# Mutating a minibinder against CutA

The target was the bacterial divalent-cation tolerance protein CutA.

Target sequence: MMTFEPVVVLMTTPDIVTAEAVADRLLALRLCACVNIVPAVQSQFFWQGAFQSAAECLCVIKTGRHLLPQIEQAVRPVHPYEVPEIIALPVVWGNADFLAWVETTVS

Starting binder sequence: GPPSGHGRLRYSPEALEALAEAARSKVERLEPDPENAESAKATIRALRNVAEEAAKDQPPEIIRRAYREIAEIERLFEERWGVSVDSR

Predicted starting complex, target first:
Amino acid sequence: MMTFEPVVVLMTTPDIVTAEAVADRLLALRLCACVNIVPAVQSQFFWQGAFQSAAECLCVIKTGRHLLPQIEQAVRPVHPYEVPEIIALPVVWGNADFLAWVETTVS
Amino acid sequence: GPPSGHGRLRYSPEALEALAEAARSKVERLEPDPENAESAKATIRALRNVAEEAAKDQPPEIIRRAYREIAEIERLFEERWGVSVDSR
């Protein structure tokens, strides 16, 4: 039996309804404990040598490391980007009752 | 992150269905107070924009279904809040 490893997943979407659909899907499948949606972020980057600026939404997803492959599989069919940004960060510390809630919710 | 698919968004039929369901669920779940109206309107407008974008590369039957779902969601919003999606 492996120790629960809480992680935070950061994911961007092109619009709020995509972010909400991803959140609904992940919650319904018990693949995350909660999703914060930041509805308005400005993304700046260079693509093929040209500066780009886009309005996006940011999802902050609390879950377990062991669920990450299933999260990617659940997200890809509903995400309109060919190469979606899905990255995970380890939770190096959290209050015990919150982390226990995350573990219980996704177990 | 950068948009992909050669600078195009691609909303599959499965994505369109999931996005419409999320919008409907939100309109059903929110308390119909004035502050929640703005959040629901933002979701519905985003779904309209998604359907417009999807029309560029999806069959007309899929897009007609998406617009029928949007119309149903708009009627539900108007029923619950007593105002039009496009009103202030």

All structures and effects on binding were computed rather than measured, so they are at best plausible estimates.

## 1. G1K/R10L/K26Y

In the starting binder, the backbones of G1 and R10 hydrogen-bonded to target E56 and P80, and K26 formed a salt bridge with target E20. The mutant was predicted to bind much more weakly and was dropped. No reliable pose emerged, possibly in part because tyrosine could not replace the charge pair.

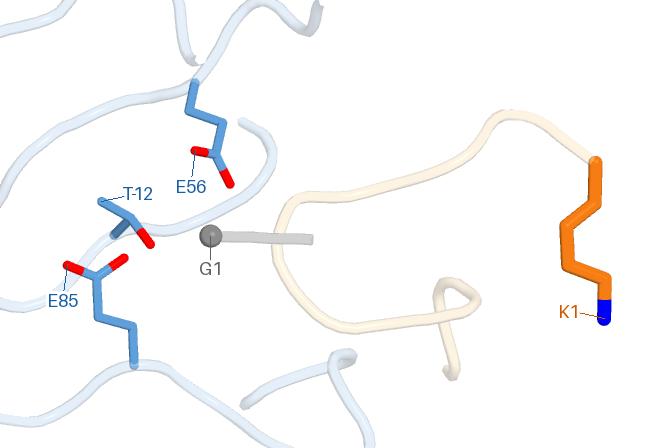
G1K overlaid on the parent pose near target T12, E56 and E85, with the old side chain gray, the new one orange and target residues blue. In every panel, a dashed line is a polar contact in that particular model; the text goes by what most predictions agree on, which may be fewer bonds.

## 2. E14A/L19I/L47M

Binder E14 paired with target R25, L19 lay against target V17, T18 and A21, and L47 grazed V17. Predicted binding was essentially unchanged, and the parent sequence stayed. A14 lost the salt bridge and I19 touched only V17, suggesting that the lost contacts were dispensable here.

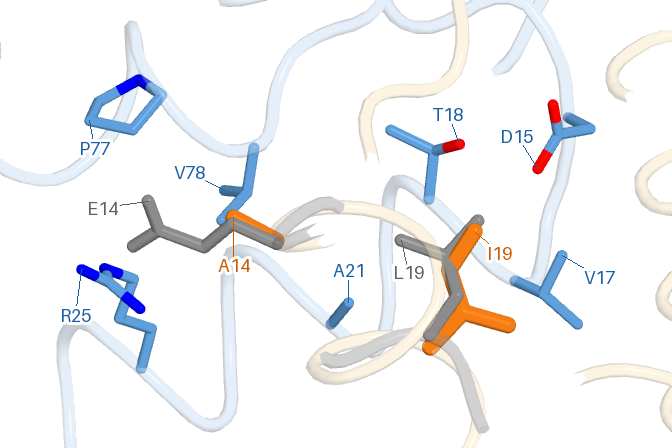
L19I and E14A near target V17, T18, A21 and R25.

## 3. L9F/A18S/L19F/A22G

Binder L9 rested on target P14 and Y81, while A18, L19 and A22 covered target V78, V17, T18 and A21. These mutations were predicted to impair binding severely. Both phenylalanines kept the leucines' contacts, but S18 and G22 hardly reached the target. Lost nonpolar packing and a helix loosened by glycine may have contributed.

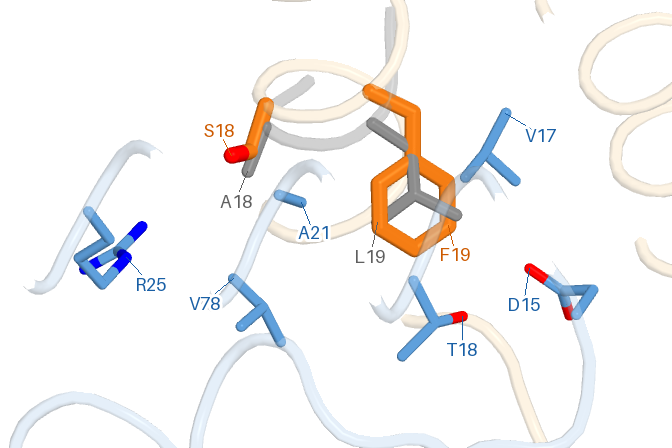
L19F and A18S beside target V17, T18, A21 and V78.

## 4. Y11Q/S25D/L47H

Binder Y11 hydrogen-bonded to target D15 and leaned on P80, while S25 and L47 skimmed target D24 and V17. Much weaker binding was predicted. The binder could not be placed with confidence, perhaps because Q11 lacked the ring and D25 brought a like charge near target D24.

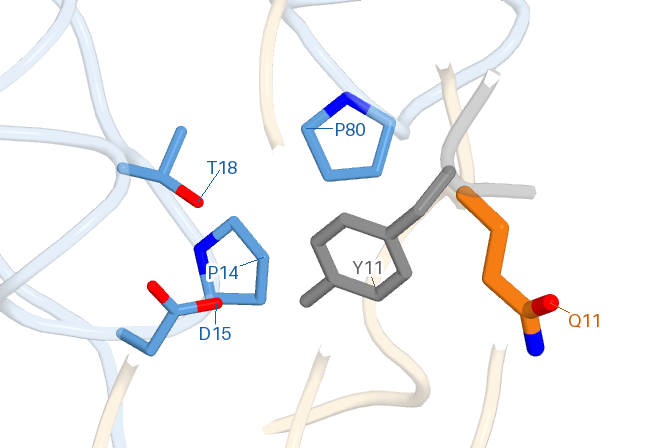
Y11Q overlaid on the parent pose near target D15 and P80.

## 5. L9Q/S12G/A46G/L47F

Binder L9 touched target P14 and Y81, S12 hydrogen-bonded to the target P77 backbone, and A46 and, faintly, L47 met target V17. This mutant was predicted to bind far more weakly. Q9 kept its partners, but G12 lost the hydrogen bond and G46 scarcely reached V17, making the glycines plausible causes.

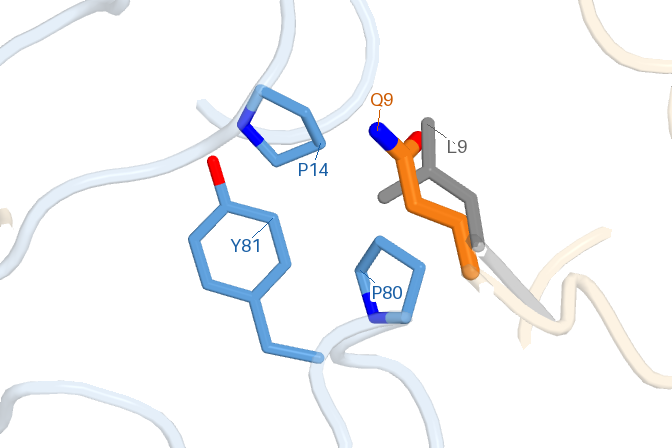
L9Q beside target P14, P80 and Y81.

## 6. S4E/G5E/E14D/L47K

Binder S4 touched target Y81 and E14 paired with target R25, while G5 and L47 brushed target E82 and V17. The set was predicted to impair binding greatly. It gave no dependable pose; the added glutamates may have been repelled by the acidic surface around target E82.

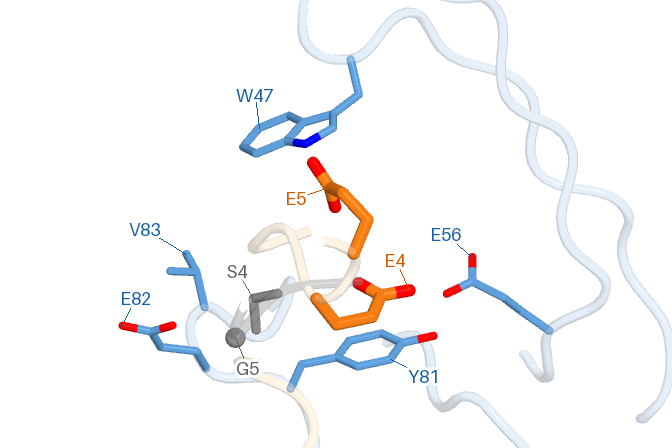
S4E and G5E overlaid on the parent pose near target E56, Y81 and E82.

## 7. P3L/L9V/Y11R/S25G

Binder P3 contacted target F45, L9 met target P14 and Y81, Y11 spanned target D15 and P80, and S25 grazed target D24. The mutant was predicted to bind more weakly. R11 formed a salt bridge with D15, and V9 moved onto target P80 and E82. However, binder S12 and E14 lost their bonds to the target, so a rearranged loop may have cost more than it gained.

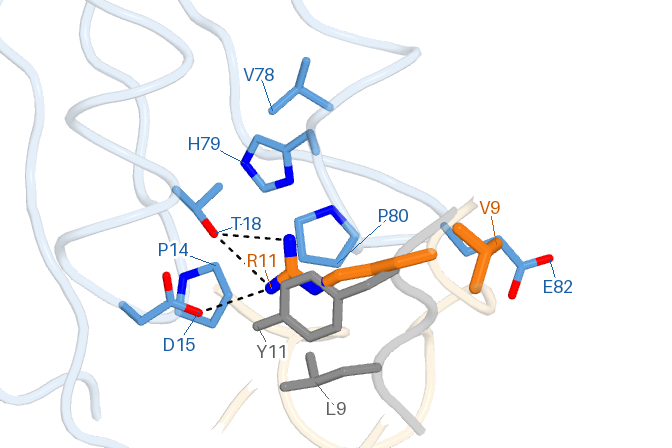
Y11R and L9V near target D15, T18, P80 and E82.

## 8. P2Y/S12F/A15V/L19Y

Binder P2 lay on target F45 and W47, S12 bonded to target P77, A15 faced target V78, and L19 covered target V17, T18 and A21. Predicted binding fell sharply. No convincing pose was found, possibly because four larger side chains crowded a close fit.

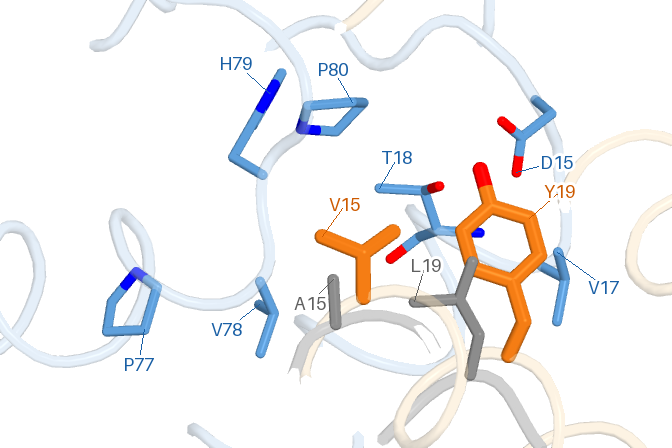
L19Y and A15V overlaid on the parent pose near target V17, T18 and V78.

## 9. H6R/A46S/E53I

Binder A46 sat against target V17, whereas H6 and E53 had no lasting target contact. The mutant was predicted to bind more tightly and became the parent sequence. S46 kept the packing and added a hydrogen bond to the V17 backbone, R6 reached target A54, and I53 made no steady contact. Either new contact could have helped, since neither was tested alone.

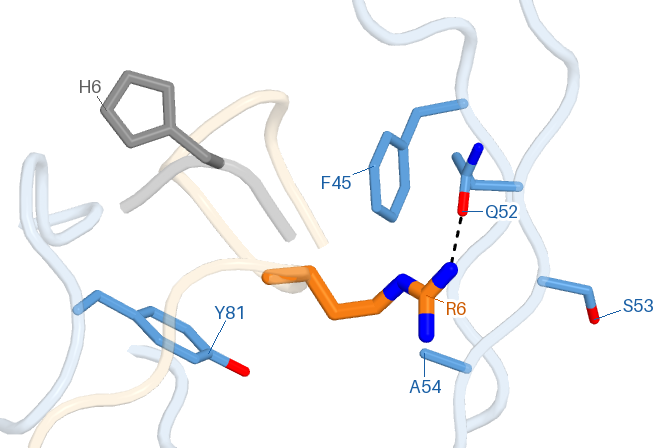
H6R near target F45 and A54, with the old binder overlaid on the new pose.

## 10. A18L/L19A/A22W/R45L

Binder A18 touched target V78, L19 covered target V17, T18 and A21, and A22 also met A21; R45 had no stable target partner. Together the mutations were predicted to improve binding, and all were carried forward. L18 spanned target A21, R25 and V78, while W22 covered target E20, A21 and D24 and hydrogen-bonded to E20. A19 kept only V17, and L45 stayed clear. The larger side chains probably buried more of the target helix.

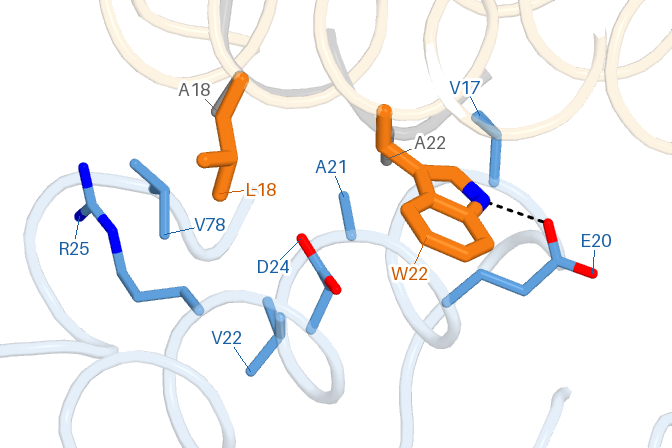
A22W and A18L beside target E20, A21, D24, R25 and V78.

## 11. L9V/E14F/A19K/W22T

In the new parent sequence, L9 touched target P14 and Y81, E14 paired with target R25, A19 met target V17, and W22 covered target E20, A21 and D24. The mutant was predicted to bind much more weakly. Its pose was uncertain, but losing the indole and placing a charge beside nonpolar V17 were likely liabilities.

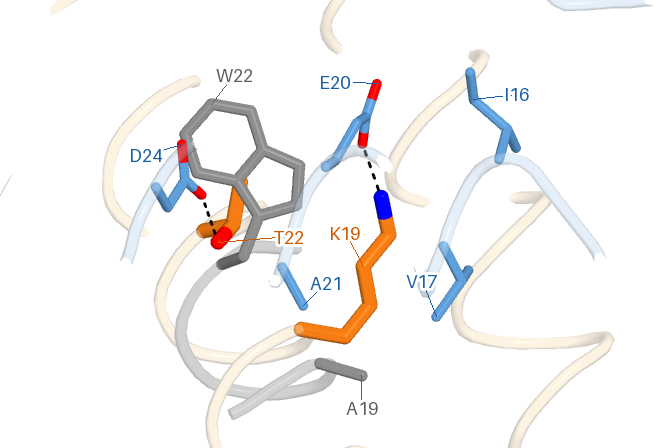
W22T and A19K near target V17, E20, A21 and D24.

## 12. P2V/S4I/A15I/K26W

Binder P2 brushed the area around target F45, S4 and A15 touched target Y81 and V78, and K26 paired with target E20. Weaker binding was predicted. V2, I4 and I15 all found packing partners, but W26 made no steady contact and binder S12 lost its hydrogen bond. The added nonpolar contact apparently failed to offset those polar losses.

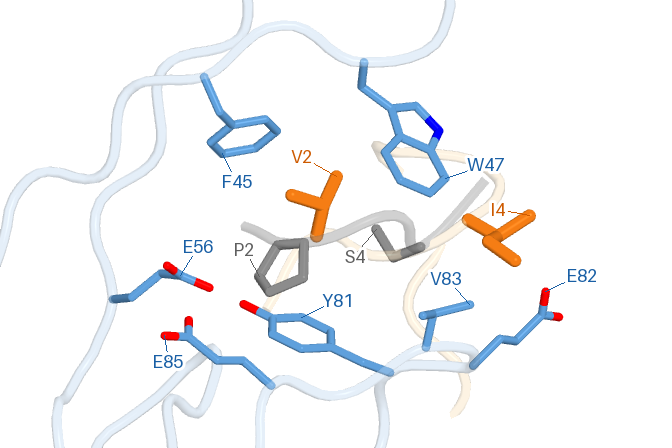
P2V and S4I near target F45, W47 and Y81.

## 13. G5F/Y11L/S46H

Binder G5 grazed target W47, while Y11 and S46 hydrogen-bonded to target D15 and the V17 backbone. These mutations were predicted to impair binding strongly. No trustworthy pose remained. Leucine could not bond to D15, and histidine may have been too large beside V17.

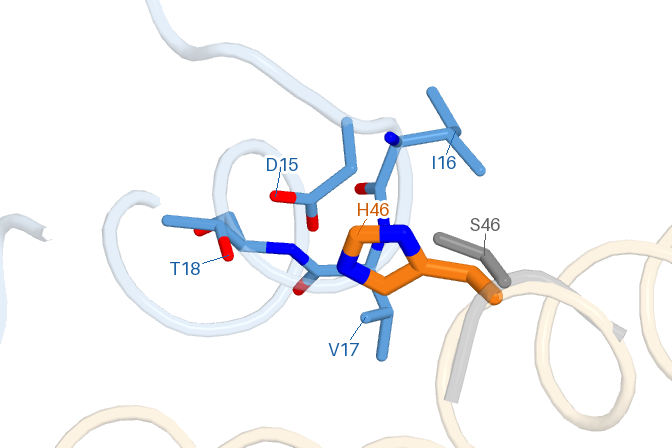
S46H overlaid on the parent pose near target I16 and V17.

## 14. L9F/Y11I/S46I

Binder L9 lay on target P14 and Y81, Y11 engaged target D15 and P80, and S46 bonded to target V17. The prediction was for far weaker binding. The binder's placement was unresolved, plausibly because the isoleucines removed two hydrogen-bonding hydroxyls.

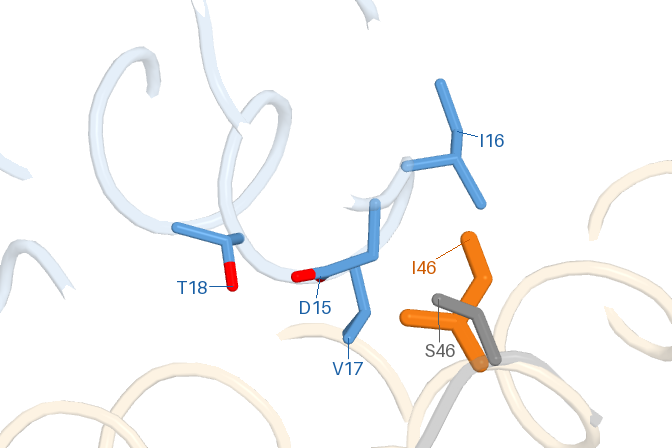
S46I overlaid on the parent pose near target D15 and V17.

## 15. G1F/P3M/A15Y

Binder G1 skimmed target F45 and E56, P3 rested on target W47, and A15 faced target V78. The mutant was predicted to bind much more weakly. F1 and M3 found no stable partners, and Y15 reached target T18 and P80 in a shifted pose that broke the bonds from binder Y11 and E14. The tyrosine's bulk may have displaced the binder.

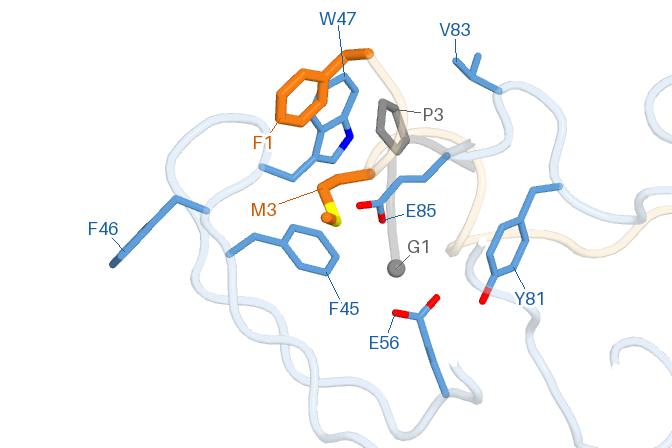
P3M and G1F near target F45, W47 and E56.

## 16. G1P/P2F/A19V

Binder G1 and P2 lightly touched target F45 and its neighbors, and A19 met target V17. A large loss of binding was predicted. P1 and F2 made no lasting contact, V19 still met V17, and target R25 switched from binder E14 to binder E21. These changes did not clearly explain so large a loss.

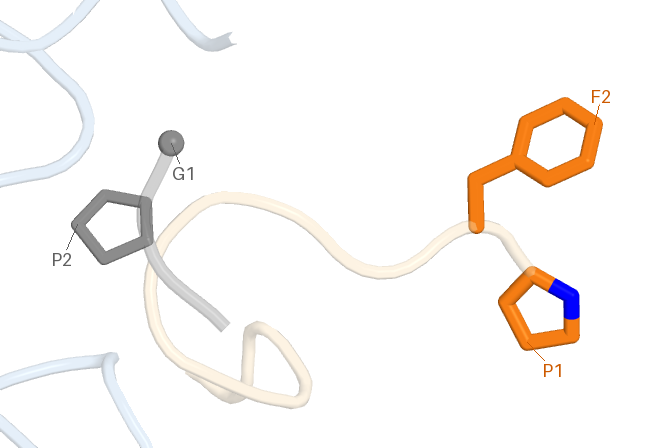
G1P and P2F, with the old binder overlaid on the new pose and no target residue near enough to draw.

## 17. P3F/E14I/A19L/K26R

Binder P3 and A19 touched target W47 and V17, while E14 and K26 formed salt bridges with target R25 and E20. The combination was predicted to impair binding severely. R26 kept its bridge, I14 could form none, and F3 moved to target V83. L19 gained contacts while binder L18 lost target A21 and R25, hinting that the adjacent leucines fitted poorly together.

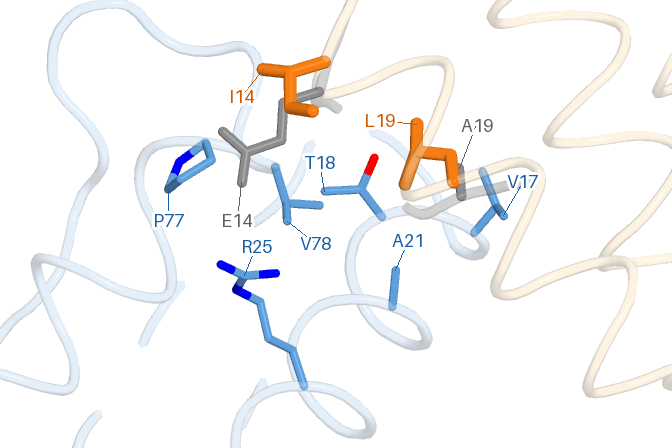
A19L and E14I near target V17, T18, R25 and V78.

## 18. E14L/A19E/S46G

Binder E14 paired with target R25, and A19 and S46 both contacted target V17. This mutant was predicted to bind far more weakly. It had no well-defined pose, perhaps because it removed two polar links and put a carboxylate against V17.

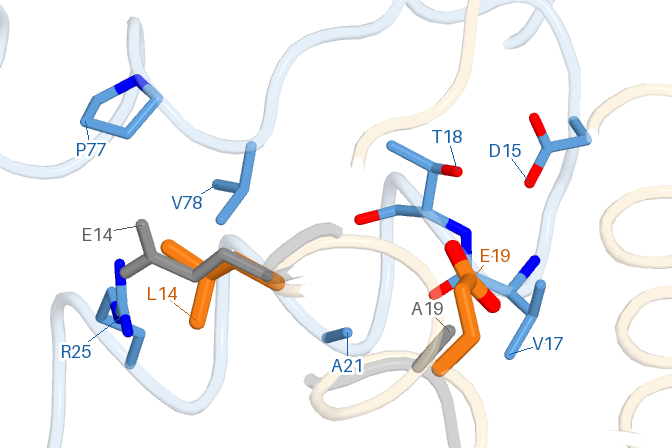
A19E and E14L overlaid on the parent pose near target V17, R25 and V78.

## The final design and what CutA wants

Mutant 10 was the best design and was predicted to bind far more tightly than the start. It carried H6R/A18L/L19A/A22W/R45L/A46S/E53I.

Final binder sequence: GPPSGRGRLRYSPEALELAAEWARSKVERLEPDPENAESAKATILSLRNVAEIAAKDQPPEIIRRAYREIAEIERLFEERWGVSVDSR

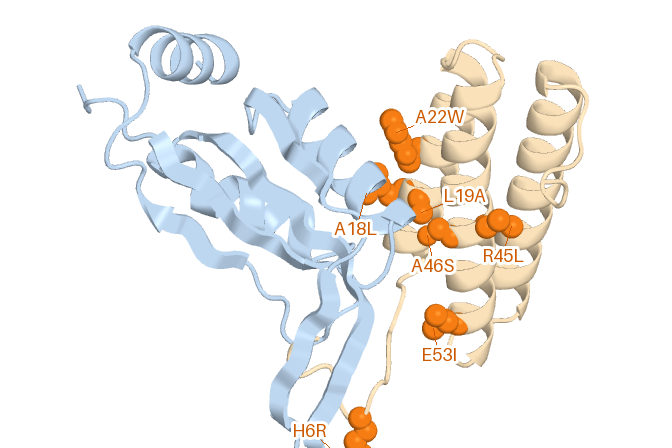
The final complex, with the target pale blue, the binder pale orange and side chains that differ from the start as orange spheres.

Because mutations always came in groups, preferences at single positions remained inferences. On the binder's first helix, the predictions favored large side chains at 18 and 22, with leucine over target V78 and tryptophan over target E20, A21 and D24, alongside small alanines at 15 and 19. Binder K26 and R29 supplied positive charges for target E20 and D24. Binder E14 paired with target R25, although alanine was tolerated there in one early mutant.

In the binder's loop, the predictions favored keeping P3, S4 and L9 against target W47, Y81 and P14, along with hydrogen bonds from the R10 backbone, Y11 and S12 to target P80, D15 and P77. On the second helix, they favored the small hydroxyl side chains of T43 and S46 beside target V17.

Predicted binding fell in mutants that replaced binder Y11 or S12, enlarged position 15, charged position 19, put glycine or bulk at 46, or added large nonpolar or acidic residues to the first five positions.